User: How does a nanobody grip a site made largely of greasy helix side chains and a leucine-rich tail, with a few charges among them? The target is a putative pterin-4-alpha-carbinolamine dehydratase from Pseudomonadota.

Target: MTTTTPSSMLPKKDWSRESRRALSPTEVVAQLGLLPGWRLAGDGADVAIEKSFTFANYHETMAFVNAVAFIAHVQDHHPDLSVHYGRCTVRLNTHDVGGISATDVECATRIDALLLLQAA

Starting binder: QVQLQESGGGLVQPGGSLRLSCAASGTIISLSAMGWYRQAPGKERELVASIYFFGRTKYAESVEGRFTISRDNVKNTLYLQMNSLKPEDTAMYYCRDAISGSWGQGTQVTVSS

Co-folded model of the target and the binder:
């Protein structure tokens, strides 16, 4: 019996053709102004943006977590998650650049859209 | 690559009905929030219907009671049932996947006066 390597059905972003940089403190403040409920956490190279999301029960919390995992896979960029019965705290930074990048902001935007799509 | 393919548009008389489809590949619509948007000539694209986890839906005031968003998770296809169509509903209709942020190419709905 030969083994077959599973193919991923889930495409992901290819960062090999892009470069990322840490946003300046001024840029971060501007972006946070556009991201309701996201705040700064940590400091130095561990600085991040962070938001807590609340739900009525664990099943709804885990549905949200699974969708965030899908965003993380598609973006090839994975947040730190703290998951509880009715709460998920999402923390994003880009350790390769020692700070917060445009990728973190894009991920935050898509995560927010899971709960409320915005007008185009 | 995420692809969204809309279909089901066409020419219809006022009071008529159409069912739009959005076939998705490269994404899993049951894991996402999905939306139908429309853009009339000279206007900005507007969100008309959205579907979230556990079947929660939202509608623009202008279409509430007339349009129904749904999805078939087995076929990975999003639908928009449009009833009691009005000339004001004439637009290019697009589906969107919240996870990827992708758009389809659109399908034209024309309600003749």
């Amino acid at each position: 019996m030969t083994t077959t390597t599973p193919s991923s059905m889930l495409p992901k972003k290819d960062w090999s053709r892009e470069s990322r940089r840490a946003l300046s403190p001024t840029e971060v403040v501007a972006q946070l102004g556009l991201l309701p409920g996201w705040r700064l956490a940590g400091d130095g190279a561990d600085v991040a943006i962070e938001k807590s999301f609340t739900f009525a029960n664990y099943h709804e919390t885990m549905a949200f977590v699974n969708a965030v995992a899908f965003i993380a896979h598609v973006q090839d960029h994975h947040p730190d998650l703290s998951v509880h019965y009715g709460r998920c705290t999402v923390r994003l930074n880009t350790h390769d650049v020692g700070g917060i990048s445009a990728t973190d902001v894009e991920c935050a935007t898509r995560i927010d859209a899971l709960l409320l799509l915005q007008a185009a | 690559q995420v692809q969204l393919q809309e279909s089901g548009g066409g020419l219809v008389q006022p009071g008529g009905s159409l069912r739009l489809s959005c076939a998705a590949s490269g994404t899993i619509i049951s894991l996402s929030a999905m939306g139908w948007y429309r853009q009339a000539p000279g206007k900005e694209r507007e969100l008309v219907a959205s579907i979230y986890f556990f079947g929660r839906t939202k509608y623009a005031e202008s279409v509430e009671g007339r349009f129904t968003i749904s999805r078939d998770n087995v076929k990975n296809t999003l639908y928009l049932q449009m009833n009691s169509l009005k000339p004001e509903d004439t637009a290019m209709y697009y589906c969107r996947d919240a996870i990827s942020g992708s758009w389809g190419q659109g399908t034209q709905v024309t309600v003749s006066s």

Reply: It must cover nonpolar surface while leaving buried polar groups with hydrogen-bond partners. The structures and binding effects here, however plausible, are computed rather than measured. Numbering is sequential along each chain, and substitutions always belong to the binder.

User: Can I order A98S without worrying about losing binding?

Reply: No, predicted binding drops sharply. In CDR3, A98 rests against the target's A113, whereas the serine variant has no reliable placement. A hydroxyl may be costly in this nonpolar spot.

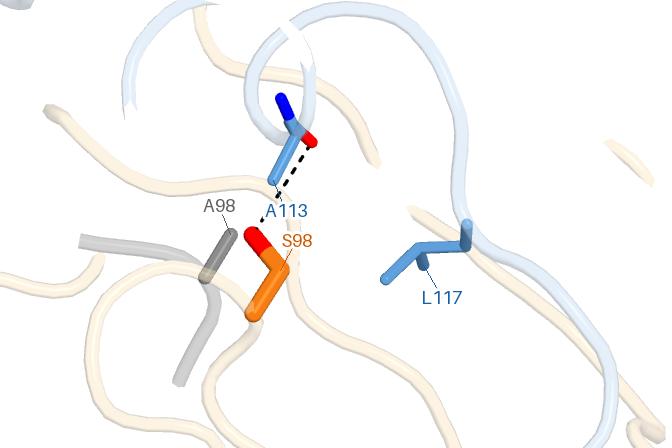
A98S is shown with the old side chain gray, the new one orange, and target A113 and L117 blue. Dashes in these pictures mark polar contacts in a single prediction; the text counts only contacts that most of the models share.

User: How do G35L and Y52D affect recognition of the target?

Reply: Predicted recognition suffers badly, with no dependable complex. Binder G35 only grazes target L117, but Y52 in CDR2 covers target L115 and L116 and hydrogen-bonds to the L117 backbone. Aspartate probably suits those leucines poorly, though either substitution could be responsible.

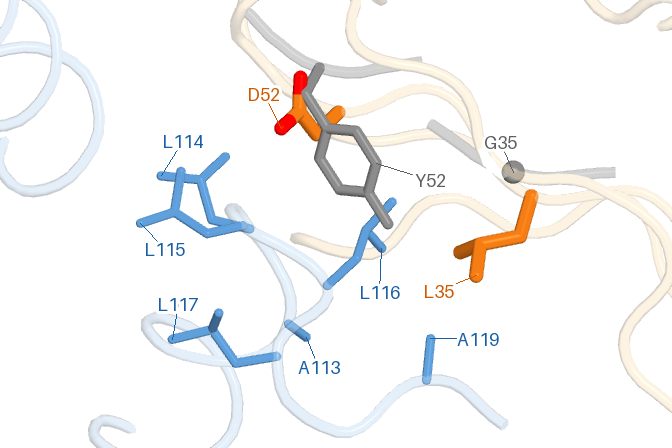
Y52D and G35L are shown with target A113 through L117 and A119.

User: Do T27N and G35I weaken or strengthen binding?

Reply: They weaken predicted binding greatly. Binder T27 and G35 only skim target F70 and L117, respectively, and the variant finds no convincing fit. Branched isoleucine may distort its surroundings, but the contacts leave the cause open.

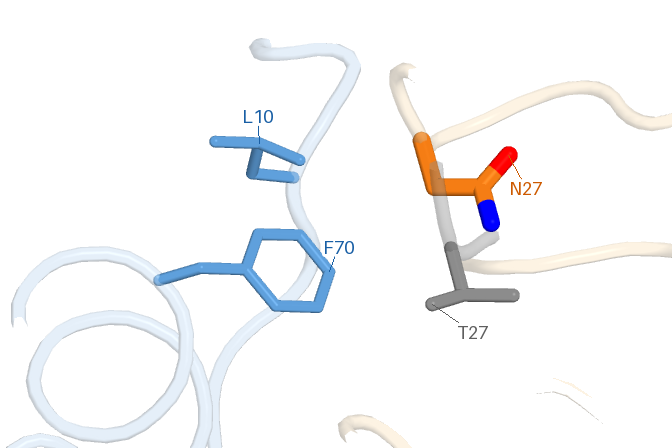
T27N is shown near target L10 and F70.

User: Would A33I with Y52L give the target a stronger partner than the running best?

Reply: No, a far weaker one is predicted, with no trustworthy bound structure. Binder A33 lies against target L114, where isoleucine may be too large. Leucine at binder position 52 also lacks the hydroxyl to bond with the tail's backbone.

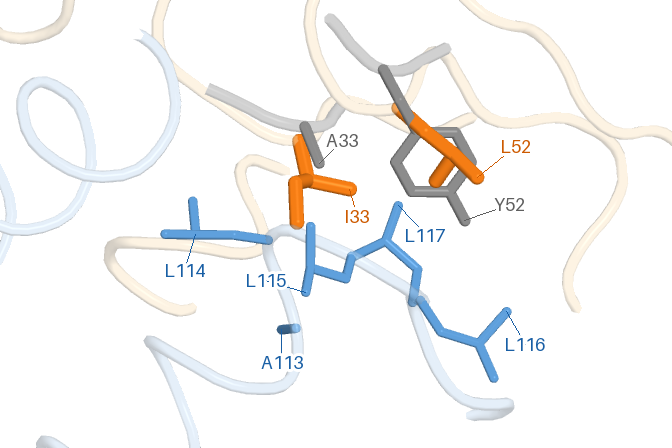
Y52L and A33I are overlaid on the earlier pose beside target A113 through L117.

User: True or false: G26N with I99V would cost some binding.

Reply: False; predicted binding improves, and this becomes the running best. Binder N26 settles against target P11, which glycine only brushed. V99 keeps isoleucine's contacts with target F70 and I71 and its backbone hydrogen bond to target R110. Elsewhere, binder R56 bonds to the target's L115 backbone, while binder F53 leaves target F64. Neither substitution can take sole credit.

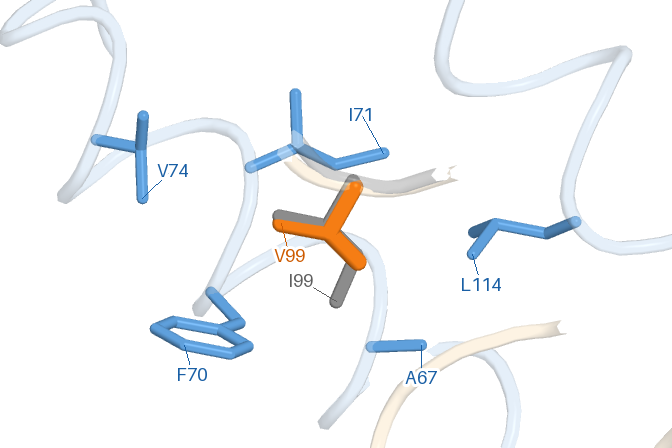
I99V is shown among target A67, F70, I71, V74 and L114.

User: Can I order F54Y with V99I and expect to keep binding?

Reply: No, binding likely drops. Y54 keeps phenylalanine's contacts with target H59, E60 and A63 and adds hydrogen bonding to H59, while I99 also reaches target L114. These added contacts don't explain the decline.

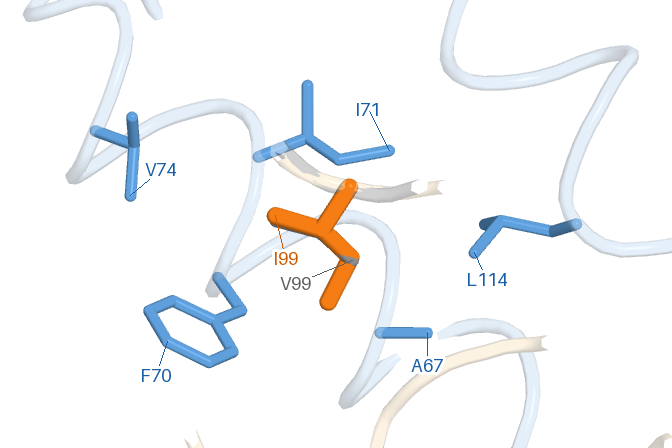
V99I is shown among target F70, I71 and L114.

User: What does L31K do to recognition?

Reply: Predicted recognition suffers. L31 in CDR1 leans on target F70, whereas lysine only skims F70 and A67, and binder R56 loses its bond to target L115. The aromatic ring probably prefers an uncharged, greasy neighbour.

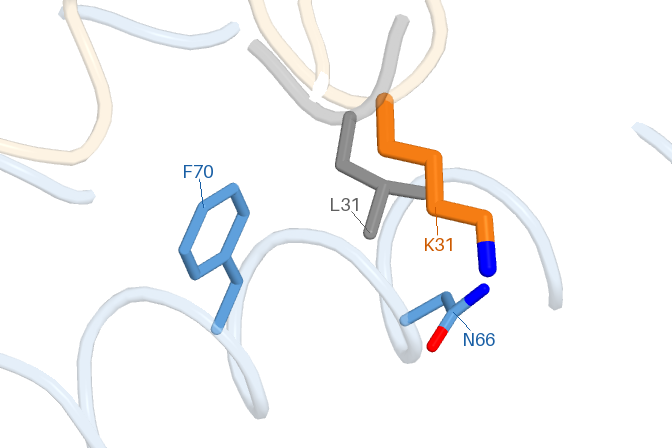
L31K is shown beside target N66 and F70.

User: Do S50P and A98T weaken or strengthen binding?

Reply: They weaken it severely in the prediction, leaving no credible arrangement. Binder S50 lightly touches target L117, and A98 meets target A113. Proline could disturb the strand, while threonine adds bulk and a hydroxyl where serine already fares poorly.

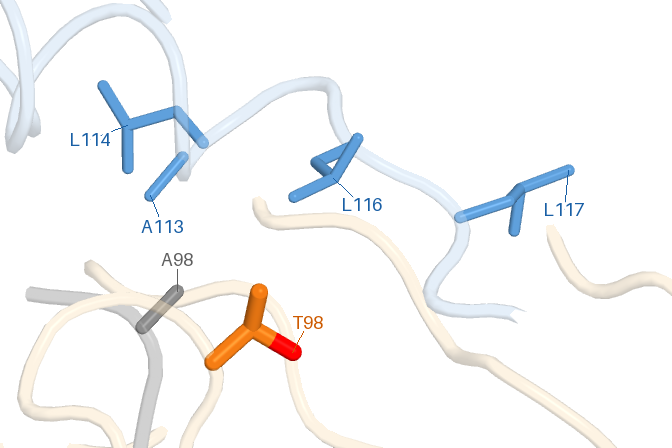
A98T is shown with target A113, L114, L116 and L117.

User: Does F54N with A98L make a stronger partner than the running best?

Reply: No, a much weaker one is expected, and its placement is uncertain. Asparagine removes the ring lying along target H59, E60 and A63, while leucine may crowd target A113. This step cannot separate the two.

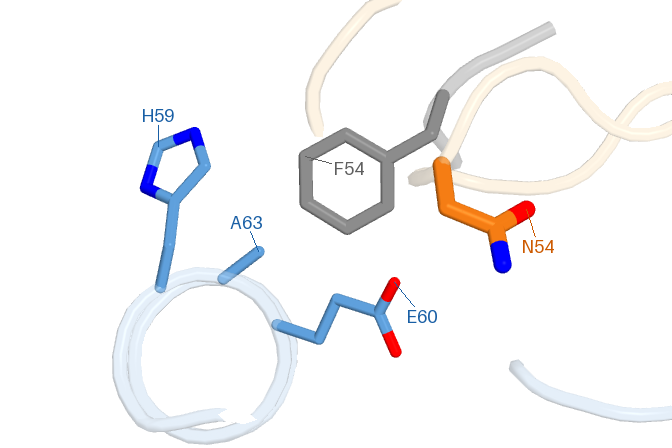
F54N is overlaid on the earlier pose beside target H59, E60 and A63.

User: True or false: T27I with A33L would cost binding.

Reply: True, much of the predicted binding is lost, and no reliable complex emerges. Binder T27 only brushes target L10 and F70, whereas A33 sits directly against target L114. Crowding there is again plausible, though unproven.

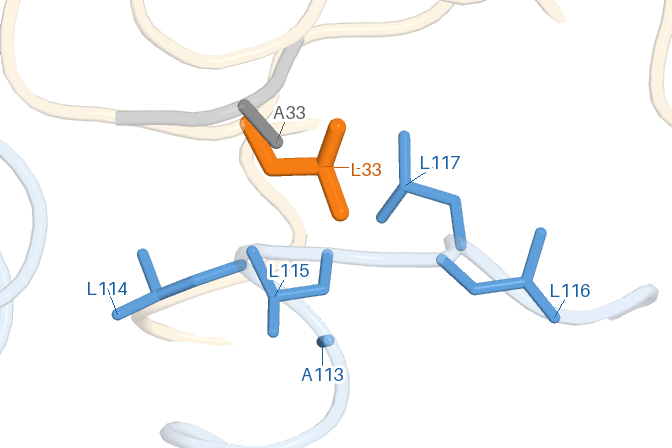
A33L is overlaid on the earlier pose beside target A113 through L117.

User: Can I order N26Y with G35F without risking binding?

Reply: No, binding is expected to fall. Y26 still meets target P11, and F35 grazes target A113 instead of L117. Despite new CDR2 contacts, binder Y37 loses its bond to the target's Q118 backbone and its contacts with A119 and A120. The ring at binder position 35 may displace the tail.

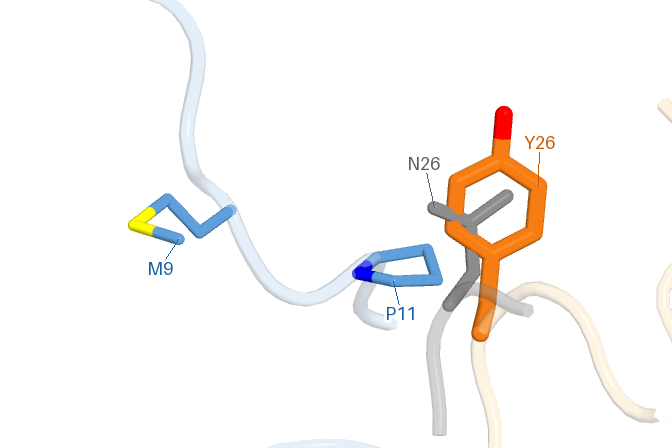
N26Y is shown beside target M9 and P11.

User: How does F54V affect recognition?

Reply: Modelled recognition suffers. Valine keeps target E60 but loses H59 and A63, although binder A33 and F53 gain contacts. Its short side chain, branched near the backbone, may fit this spot poorly.

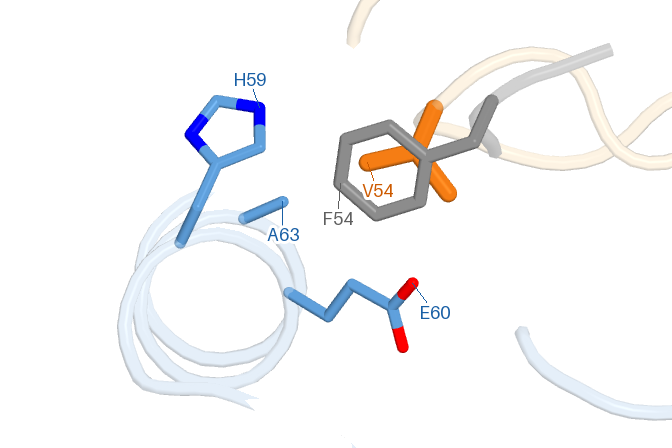
F54V is shown with target H59, E60 and A63.

User: Do A33V and F54S weaken or strengthen binding?

Reply: They weaken computed binding greatly, leaving the binder without a clear position. Valine adds bulk against target L114, and serine offers little surface to target H59, E60 and A63. Either could account for it.

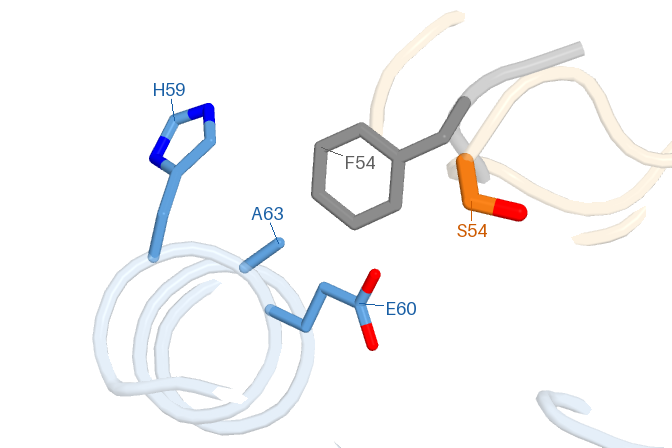
F54S is overlaid on the earlier pose near target H59, E60 and A63.

User: Does V99H give the target a stronger partner than the running best?

Reply: No, a far weaker one is predicted. V99 nestles against target F70 and I71, while the histidine variant has no dependable fit. A polar ring probably suits this greasy patch less than valine or isoleucine does.

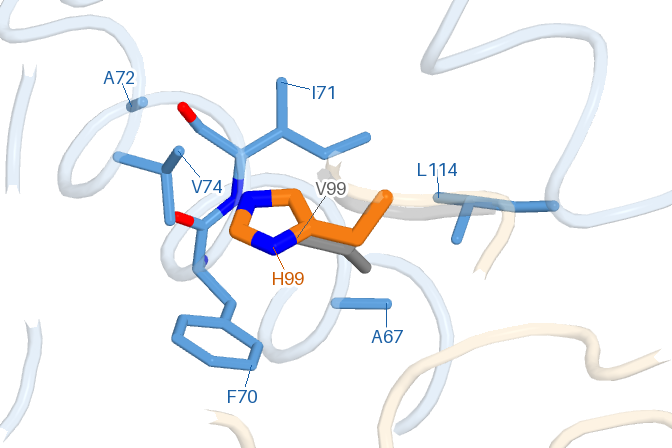
V99H is overlaid on the earlier pose among target F70, I71, V74 and L114.

User: True or false: I28Y with S100D would cost binding.

Reply: False; predicted binding is about the same, so the running best stays. Y28 covers target L10 and F70 as isoleucine does. Binder positions 99 and 100 lose their backbone hydrogen bonds to target R110, but binder A98 gains one, perhaps compensating.

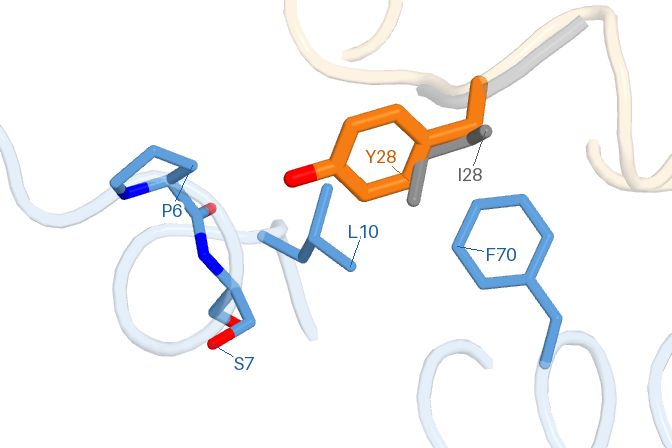
I28Y is shown with target P6, S7, L10 and F70.

User: Can I order M34L with V99I without losing binding?

Reply: No, binding likely drops steeply. Like methionine, L34 hardly reaches target L117. I99 adds target L114, while binder F54 loses target H59. These shifts don't explain so large a loss; position 34 usually faces a nanobody's core, so the cause may be internal.

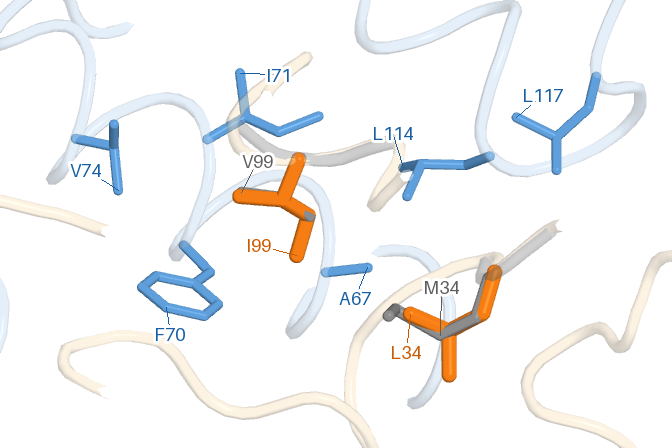
V99I and M34L are shown with target F70, I71, L114 and L117.

User: What is the effect of F54L on recognition?

Reply: Predicted recognition improves, and F54L joins the running best. Leucine keeps only target E60, giving up H59 and A63, but binder F53 picks up A63, and binder A33 and Y52 close onto target L117. Leucine may let its neighbours settle better. Valine makes similar contacts yet fares worse, so contacts alone don't explain the gain.

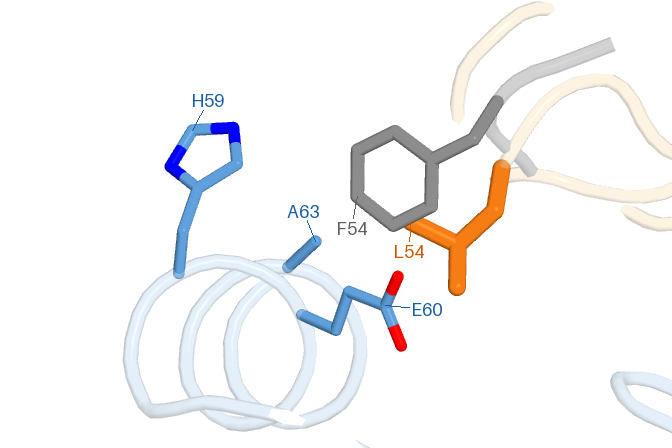
F54L is shown beside target H59, E60 and A63.

User: Do S100T and G101Q weaken or strengthen binding?

Reply: They strengthen predicted binding, and both are kept. T100 gives up serine's backbone bond to target R110 and makes only glancing contacts. Q101 lies along R110, which glycine hardly reached, and hydrogen-bonds to it and to target E106. Binder L47 gains a backbone bond with target A119, while binder Y37 and R45 release target A120. Glutamine's amide can both donate and accept hydrogen bonds, plausibly suiting the charged pair, but neither substitution is tested alone.

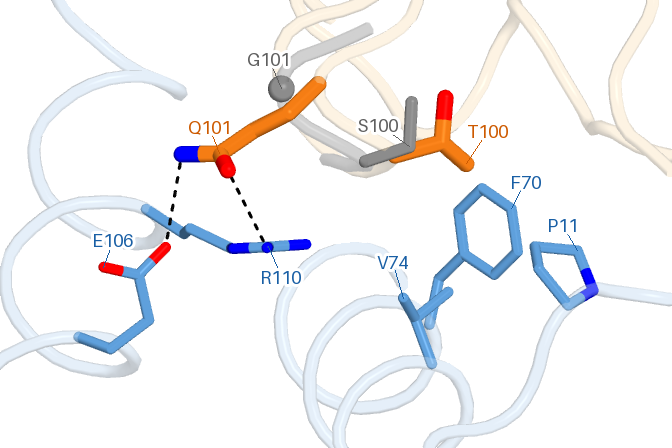
S100T and G101Q are shown with target P11, F70, V74, E106 and R110.

User: Which design is best overall?

Reply: The one carrying G26N, F54L, I99V, S100T and G101Q, which has a confidently modelled interface and is predicted to bind far better than the start.

Final binder: QVQLQESGGGLVQPGGSLRLSCAASNTIISLSAMGWYRQAPGKERELVASIYFLGRTKYAESVEGRFTISRDNVKNTLYLQMNSLKPEDTAMYYCRDAVTQSWGQGTQVTVSS

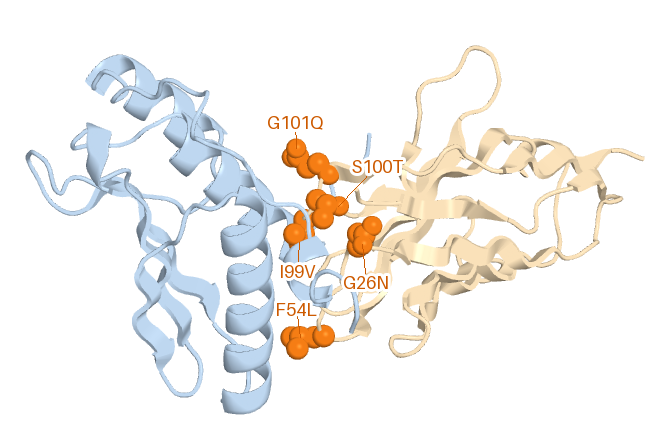
The whole final complex shows the target pale blue, the binder pale orange, and side chains changed from the start as orange spheres.

User: What does this target want from a binder?

Reply: The predictions favor nonpolar cover for target F70 from binder I28, L31 and V99, with tyrosine apparently tolerated at 28. Along the target's tail, they favor binder Y52, Y37 and L47, which hydrogen-bond to its backbone, with Y52 and L47 also covering its leucines. In CDR2, they favor F53 against the target's helices and leucine at 54 over phenylalanine or valine. Binder N26 near target M9 and P11, and Q101 at target E106 and R110, are favored alongside their companion substitutions.

They also favor keeping binder A33, G35 and A98 small and M34 unchanged, though that evidence comes mostly from paired substitutions. The clearest things to avoid are polar or charged side chains at the binder's greasy contacts: lysine at 31, serine at 98 and histidine at 99.